Target: ATP-dependent Clp protease adaptor ClpS, from Dehalococcoidia bacterium: MIAPPPRATEPALPETDLDEEALLALIPPYRVILHNDEHNTMDHVVESLVRCVPSLTVEAAAAIMFEAHNEGKATVIECPKEAAEHYRGALESCGLTATIEPA

Binder, a nanobody, at the start: DVQLVESGGGLVHPGGSLRLSCAASGRTSSTYTMGWFRQAPGKDREFVAAIRLKLGIPYYADSVQGRFTISRDNDKNSVYLQMNSLKPEDTAVYYCAASESEKYAESESDFDYWGRGTQVTVSS

Backbone model:
Amino acid sequence: MIAPPPRATEPALPETDLDEEALLALIPPYRVILHNDEHNTMDHVVESLVRCVPSLTVEAAAAIMFEAHNEGKATVIECPKEAAEHYRGALESCGLTATIEPA
Amino acid sequence: DVQLVESGGGLVHPGGSLRLSCAASGRTSSTYTMGWFRQAPGKDREFVAAIRLKLGIPYYADSVQGRFTISRDNDKNSVYLQMNSLKPEDTAVYYCAASESEKYAESESDFDYWGRGTQVTVSS
Repeated sequence: MIAPPPRATEPALPETDLDEEALLALIPPYRVILHNDEHNTMDHVVESLVRCVPSLTVEAAAAIMFEAHNEGKATVIECPKEAAEHYRGALESCGLTATIEPA
Repeated sequence: DVQLVESGGGLVHPGGSLRLSCAASGRTSSTYTMGWFRQAPGKDREFVAAIRLKLGIPYYADSVQGRFTISRDNDKNSVYLQMNSLKPEDTAVYYCAASESEKYAESESDFDYWGRGTQVTVSS
């Protein structure tokens, strides 16, 4: 069973002093994708997800890890491109394999 | 080594509930996963549920997903299996198991220590 990924109910970047809600509606979201790997422990994957993407609960991170294990990949979060690039880089610095793509 | 003692088995009507407990003792510091298997008469022992002890991450066999909940209490070195909406096909001896592997554990061979089992019977 695939758990739903975290959604835009969590605020993403950025906060601005202009018509922020209108501007955010125009910015295309990106997906941060976690890919399955065979060398990281389950605990390491979950800990890394929570550390690198603090909006994730342990439960959500576990669901993402299991989806990646079962399906080969899983969506971690949808967010603007700059945040997605940051999350991808952070996840890769933990030894995980992550990519981004337009949502 | 690790010793595992199950309790909480019994007889229950279909649709009923039971809560199994498994207490671990001995050298538990190297145990990463605890879980439950079951064996019905004439059948192979099958995986039911397991939990990663550090973070409390549970996972389940398809046949029990949504009906059973595994949990742990690390202070008591114990895991619990709450079994709801029980069916006659859940009738089996339930075994607690523990694994020293840091990897995903689901097959019988992934688990290093086993309890003696507790009988669960679901019957009209």

Every structure and every binding effect described here is computed from predicted models; none has been measured.

### Candidate 1: T31I and K103W

Problem: Numbering runs straight along each chain. In the binder, T31 in CDR1 and K103 in CDR3 both lack a steady contact with the target. The edits are T31I and K103W, each giving a more hydrophobic side chain. What do they do to binding?

Solution: Computed binding stays about level, so the starting design remains the current lead. W103 now packs against the target's loop residues H39, N40 and T41, while I31 still finds nothing steady. The new aromatic contact brings no visible net gain, and the contacts don't say why.

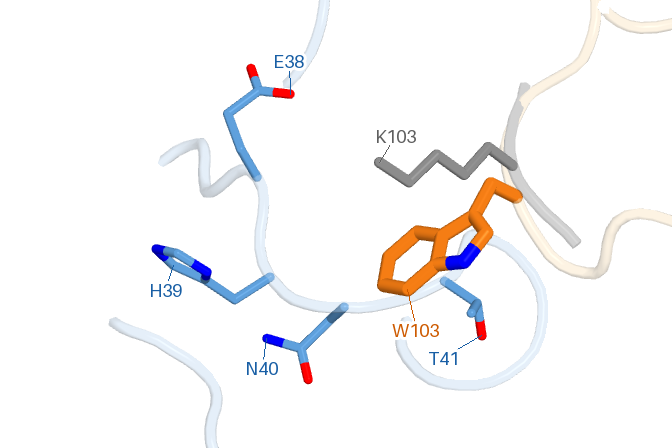
K103W beside target residues E38, H39, N40 and T41, with the old side chain in gray, the new one in orange and the target in blue. Here and below, any dashes link polar atoms that lie close in one sampled model; the text goes by what most predictions agree on, which may be fewer bonds.

### Candidate 2: I57M and Y59K

Problem: Two CDR2 residues sit over the target's helices. I57 packs on V46, A62 and F66; Y59 packs on M42 and F66. The edits are I57M, which stays hydrophobic, and Y59K, which swaps an aromatic ring for a charged chain. How does the pair fare?

Solution: The pair is predicted to diminish binding severely, and the lead doesn't change. The model can't place either new side chain with confidence. A likely reason is that a lysine suits this greasy patch poorly, though the two edits are not separated here.

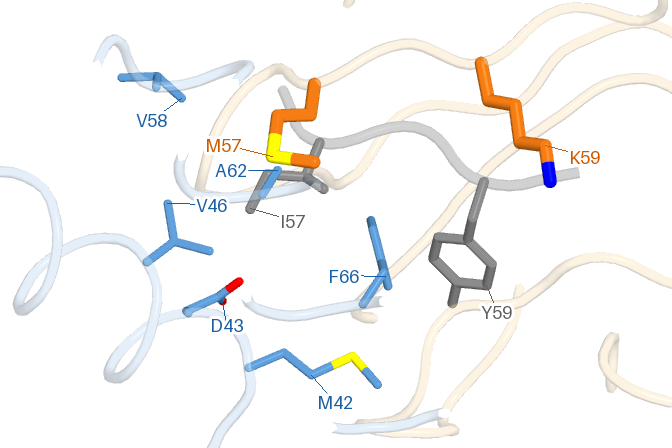
I57M and Y59K near target residues M42, V46, A62 and F66.

### Candidate 3: R52M and K54R

Problem: In CDR2, R52 packs on the target's M42 and forms a salt bridge with D43, while K54 forms one with E47. The edits are R52M, which gives up a charge, and K54R, which keeps one. Does the exchange pay?

Solution: Computed binding goes up clearly, and this candidate becomes the current lead. M52 packs on M42 and D43, while R54 only grazes D43. Elsewhere, I57 reaches V58, Y104 reaches H69, and E102 forms a backbone-to-backbone hydrogen bond with M42; L55 loses E47. Perhaps a hydrophobic chain simply suits M42 better, but the edits came together.

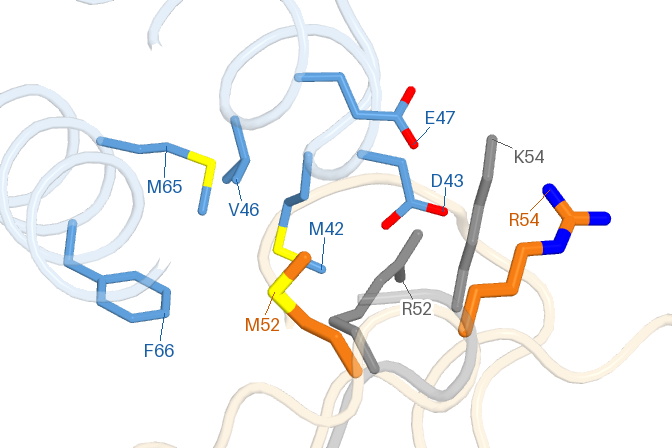
R52M and K54R near target residues M42, D43 and E47.

### Candidate 4: Y104K

Problem: Y104 in CDR3 packs on M42, F66 and H69 of the target. The edit Y104K replaces its ring with a long, charged chain. Can lysine do the same job?

Solution: Binding is predicted to weaken plainly, and the lead stays. K104 touches the same three residues and adds a hydrogen bond to N70. The contact list alone therefore doesn't explain the loss; a flexible charged chain may cover the hydrophobic surface less well than a ring.

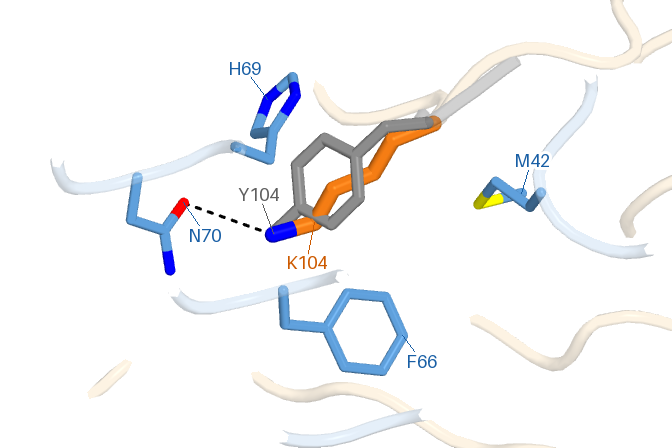
Y104K near target residues M42, F66, H69 and N70.

### Candidate 5: Y59K and K103E

Problem: In the current lead, Y59 packs on F66, and the side chain of K103 hydrogen-bonds to the backbone of E38 while packing on N40. The edits are Y59K and K103E, the second reversing a charge. What follows?

Solution: Computed binding goes down sharply, and the lead is kept. Neither new residue settles into a trustworthy position. An acid at 103 would sit near the target's own acidic E38, a plausible source of repulsion, but Y59K may account for as much or more.

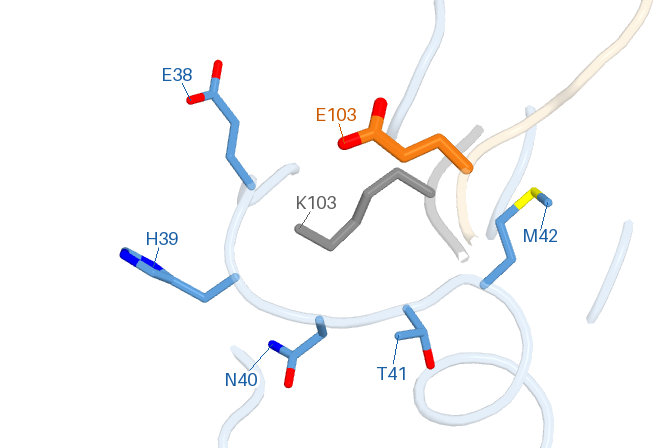
K103E near target residues E38, H39, N40 and T41.

### Candidate 6: R54K and P58V

Problem: R54 lightly touches D43, and its CDR2 neighbor P58 lightly touches F66. The edits are R54K, which preserves the positive charge, and P58V, which replaces a rigid proline. Do such faint contacts matter?

Solution: The pair is predicted to diminish binding heavily, so the current lead stands. Neither K54 nor V58 has a reliable placement. Since the charge at 54 is unchanged, losing the proline's stiffness is one possible cause, but nothing here separates the two edits.

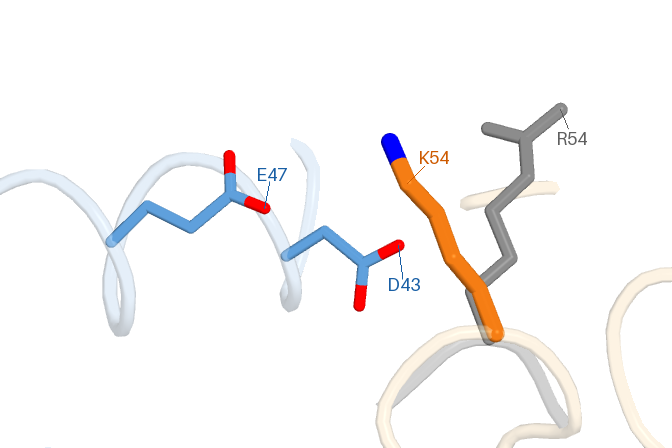
R54K near target residues D43 and E47.

### Candidate 7: K103Y and Y104T

Problem: K103 reaches the backbone of E38 and packs on N40; next to it, Y104 covers M42, F66 and H69. The edits are K103Y and Y104T, which in effect move the aromatic ring one position along CDR3. Is the ring as useful there?

Solution: Computed binding falls steeply, and the lead is unchanged. Both new residues lack a dependable pose. Threonine is too small to cover what the tyrosine covered, which may be the cause, though the effect of Y103 can't be read from this pair.

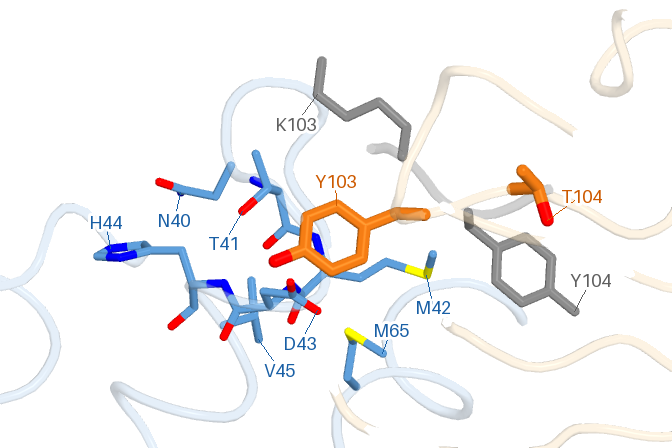
K103Y and Y104T, laid onto the earlier design's pose, near target residues N40, T41, M42 and M65.

### Candidate 8: Y104F

Problem: Y104 packs on M42, F66 and H69. The edit Y104F removes only the hydroxyl group and keeps the ring. Is the ring enough?

Solution: This edit is predicted to diminish binding, plainly but not drastically, and the lead holds. F104 packs on the same three residues, so the contacts don't account for the drop. It may be that the tyrosine's polar group helps at the edge of this patch.

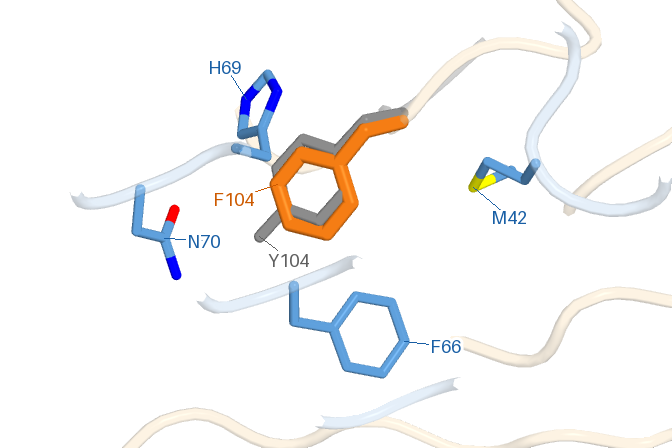
Y104F near target residues M42, F66, H69 and N70.

### Candidate 9: Y59N

Problem: Y59 packs on F66. The edit Y59N, made alone, puts a short polar side chain in its place. How much rests on this one residue?

Solution: A great deal, by prediction: computed binding goes down sharply, and the current lead remains. N59 has no confident position. The likely reason is that asparagine offers neither the size nor the aromatic surface to cover a phenylalanine.

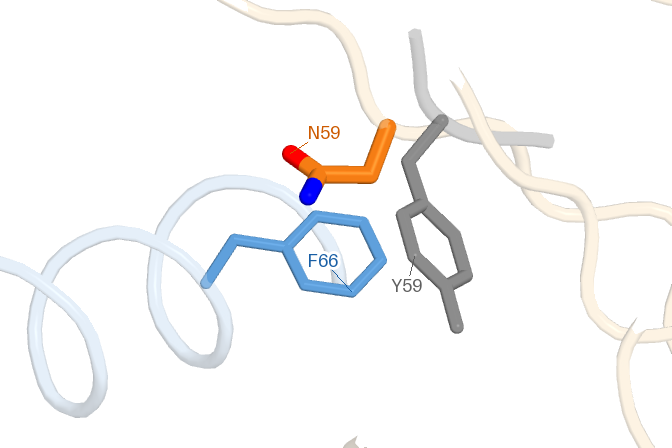
Y59N near target residue F66.

### Candidate 10: T33R and L55H

Problem: T33 in CDR1 lightly touches M42, and L55 in CDR2 packs on D43 and V46. The edits are T33R and L55H, both toward larger polar groups. Can polar contacts replace greasy ones here?

Solution: Binding is predicted to drop severely, and the lead doesn't move. R33 does pack on M42, and H55 packs on D43 and E47 with a hydrogen bond to E47, yet V46 loses its partner. That lost hydrophobic contact may weigh more than the polar gains, though the edits share the blame.

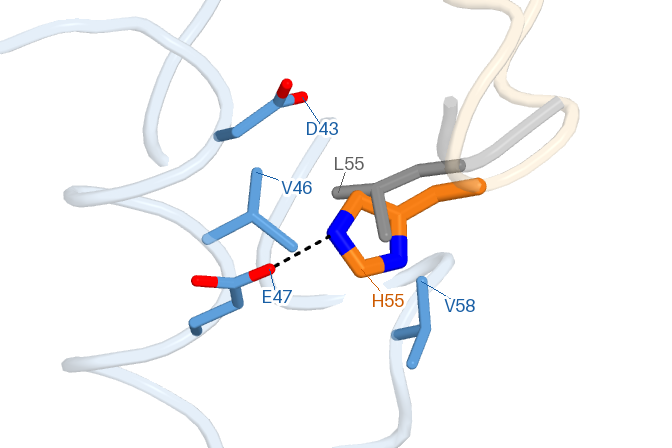
L55H near target residues D43, V46 and E47.

### Candidate 11: I57V and Y59V

Problem: I57 packs on V46, V58, A62 and F66, and Y59 packs on F66. The edits are I57V and Y59V, both hydrophobic but smaller. Is greasiness sufficient?

Solution: Computed binding goes down by a large margin; the lead is retained. V57 only brushes V58 and A62, while V59 still packs on F66 and Y104 picks up M65. Lost size, and at 59 the lost ring, probably leave the helices less well covered.

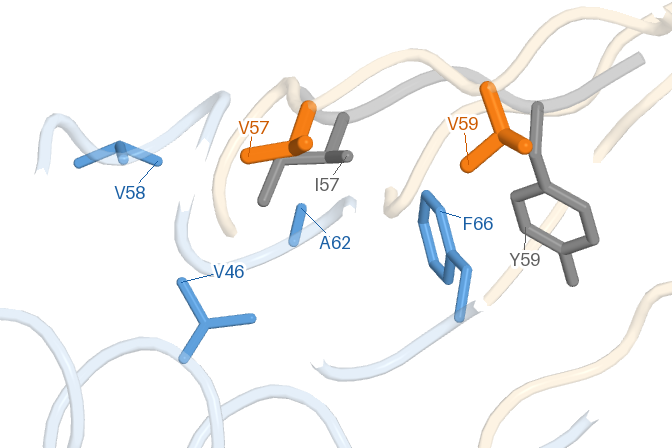
I57V and Y59V near target residues V46, V58, A62 and F66.

### Candidate 12: M52N

Problem: M52 packs on M42 and D43. The edit M52N trades a long hydrophobic chain for a short polar one that could pair with D43. Which does the site prefer?

Solution: The edit is predicted to diminish binding strongly, so M52 stays in the lead. N52 packs on M42 and hydrogen-bonds to D43, and Y59 gains M42. One hydrogen bond seemingly doesn't repay the loss of hydrophobic surface.

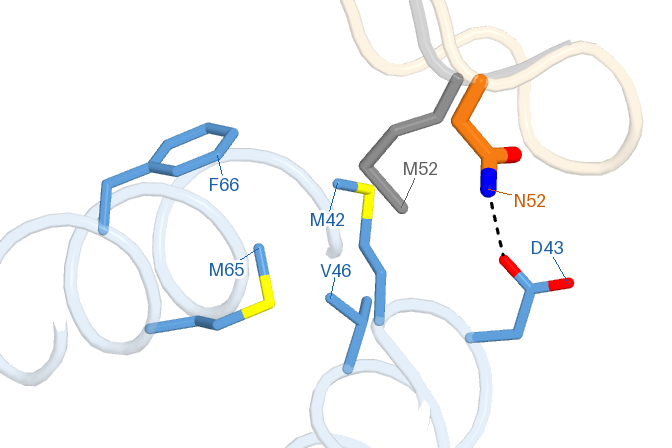
M52N near target residues M42, D43 and V46.

### Candidate 13: I57Y and Y59I

Problem: I57 packs on V46, V58, A62 and F66; Y59 packs on F66. The edits I57Y and Y59I exchange the two side chains. Does the order matter?

Solution: It appears to. Computed binding drops far below the current lead, which stays in place, and neither swapped residue is placed with confidence. A bulky ring at 57 may not fit where isoleucine did, but position 59 has lost its ring as well.

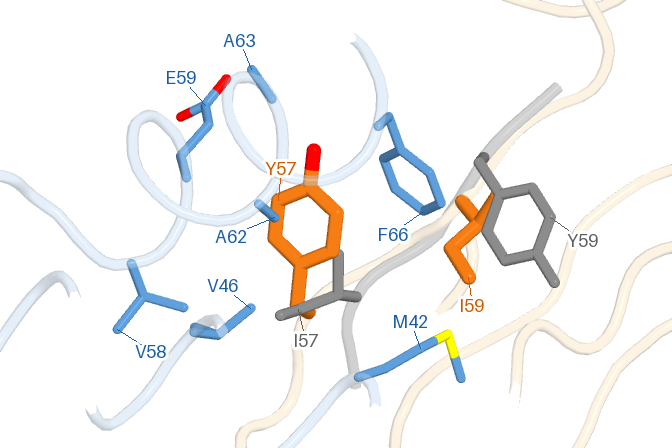
I57Y and Y59I near target residues V46, V58, A62 and F66.

### Candidate 14: M52Y and P58V

Problem: M52 packs on M42 and D43, and P58 lightly touches F66. The edits are M52Y, which adds a ring and a hydroxyl, and P58V. Does the larger side chain help?

Solution: No: the pair is predicted to reduce binding greatly, and the lead persists. Y52 keeps both contacts and adds a hydrogen bond to D43, and V58 still grazes F66. However, the binder's E102 now lies close to D43, and two negative charges repel, which may be part of the cost.

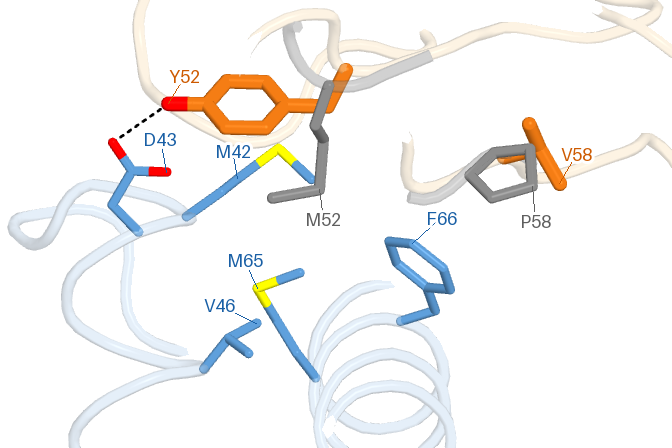
M52Y and P58V near target residues M42, D43 and F66.

### Candidate 15: T33A

Problem: T33 lightly touches M42. The edit T33A trims it to a methyl group. Does so slight a contact count?

Solution: Computed binding goes down plainly, and T33 is kept in the lead. A33 has no steady contact with the target, so losing the touch on M42 is the simplest explanation.

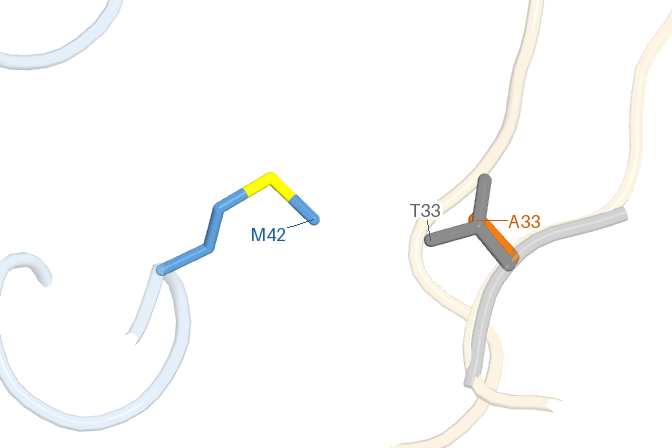
T33A near target residue M42.

### Candidate 16: Y104D

Problem: Y104 packs on M42, F66 and H69. The edit Y104D installs a short, negatively charged side chain. Will the patch accept an acid?

Solution: Binding is predicted to suffer badly, and the lead carries on unchanged. D104 has no reliable pose. A small charged group probably can't cover the hydrophobic residues that the ring covered.

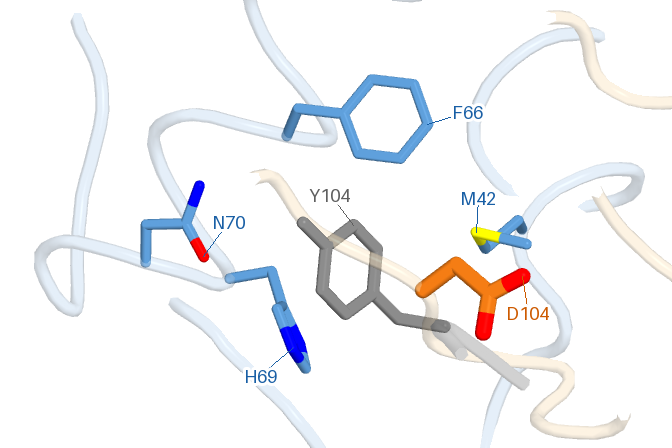
Y104D near target residues M42, F66, H69 and N70.

### Candidate 17: I57A and K103Y

Problem: I57 packs on V46, V58, A62 and F66; K103 contacts the E38 backbone and N40. The edits are I57A, a sharp cut in size, and K103Y, which adds a ring facing the loop. What is the net effect?

Solution: The pair is predicted to boost binding greatly and becomes the current lead. A57 only grazes V46, V58 and A62, but Y103 packs on N40 and T41. Framework residue F47 gains F66, M52 gains V46 and L55 gains E47, while Y104 loses M42. A smaller residue at 57 may let its neighbors sit closer; the edits' shares are unknown.

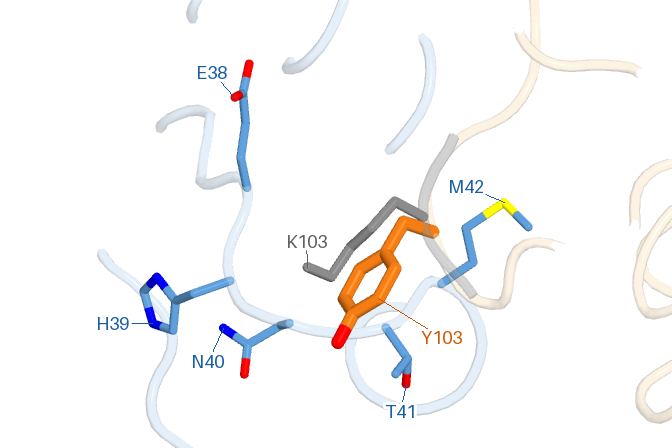
K103Y near target residues E38, H39, N40 and T41.

### Candidate 18: Y104K

Problem: In this new lead, Y104 packs on M65, F66 and H69 and hydrogen-bonds to N70. The edit is again Y104K, now in altered surroundings. Does it behave as before?

Solution: This time computed binding goes up clearly, and the candidate takes over as the lead. K104 barely meets M42 and H69, but Y59 gains M42 and A62, and A105 gains M42. Those neighboring contacts may compensate for the lost ring.

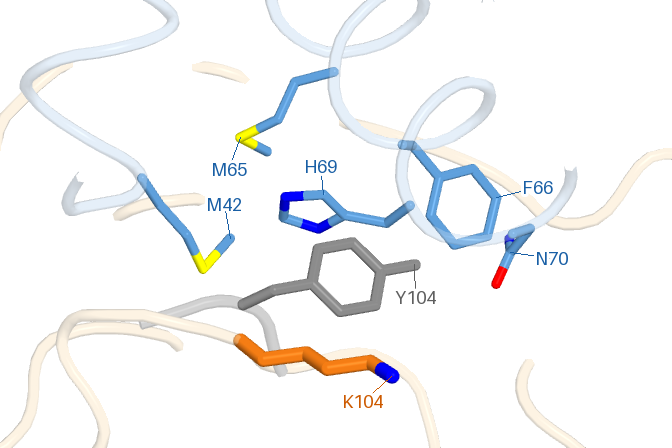
Y104K near target residues M42, M65, F66, H69 and N70.

### The best design and its lessons

This last candidate is the best overall, with computed binding far above the start. It carries R52M, K54R, I57A, K103Y and Y104K: DVQLVESGGGLVHPGGSLRLSCAASGRTSSTYTMGWFRQAPGKDREFVAAIMLRLGAPYYADSVQGRFTISRDNDKNSVYLQMNSLKPEDTAVYYCAASESEYKAESESDFDYWGRGTQVTVSS

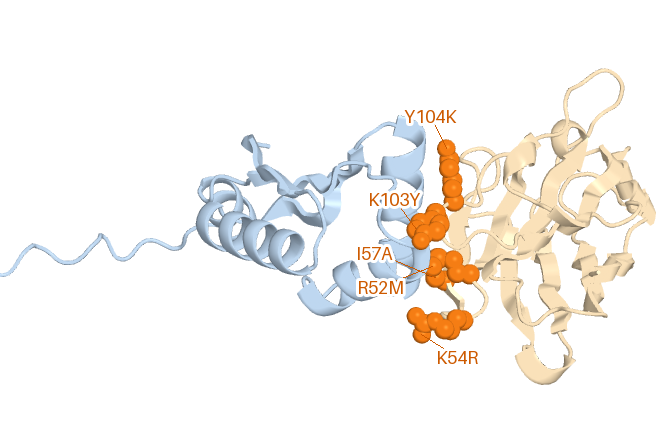
The whole final complex, target in pale blue and binder in pale orange, with side chains that differ from the start as orange spheres.

The predictions favor a binder that covers the greasy helix face of ClpS around M42, V46, A62 and F66, and meets its acidic edge with positive charge. Position 59 wants tyrosine: every replacement tried there fares far worse, and Y59N does so alone. Position 52 favors methionine, which lies on M42, D43 and V46; asparagine alone is much poorer. L55 spans D43, V46 and E47, and is best left hydrophobic, though its one replacement came with another edit. R54 ends in salt bridges with D43 and E47.

In CDR3, tyrosine at 103 packs on H39, N40 and T41 in the final model, while E106 contacts F66 and hydrogen-bonds to H69. Position 104 depends on context: tyrosine beats lysine, phenylalanine and aspartate in the earlier lead, but lysine wins once 57 is alanine and 103 is tyrosine. Alanine at 57 likewise is supported only alongside Y103.

What to avoid is polar or undersized side chains at 59, asparagine at 52, and trimming T33. Changing P58 also looks risky, although both attempts included a second edit.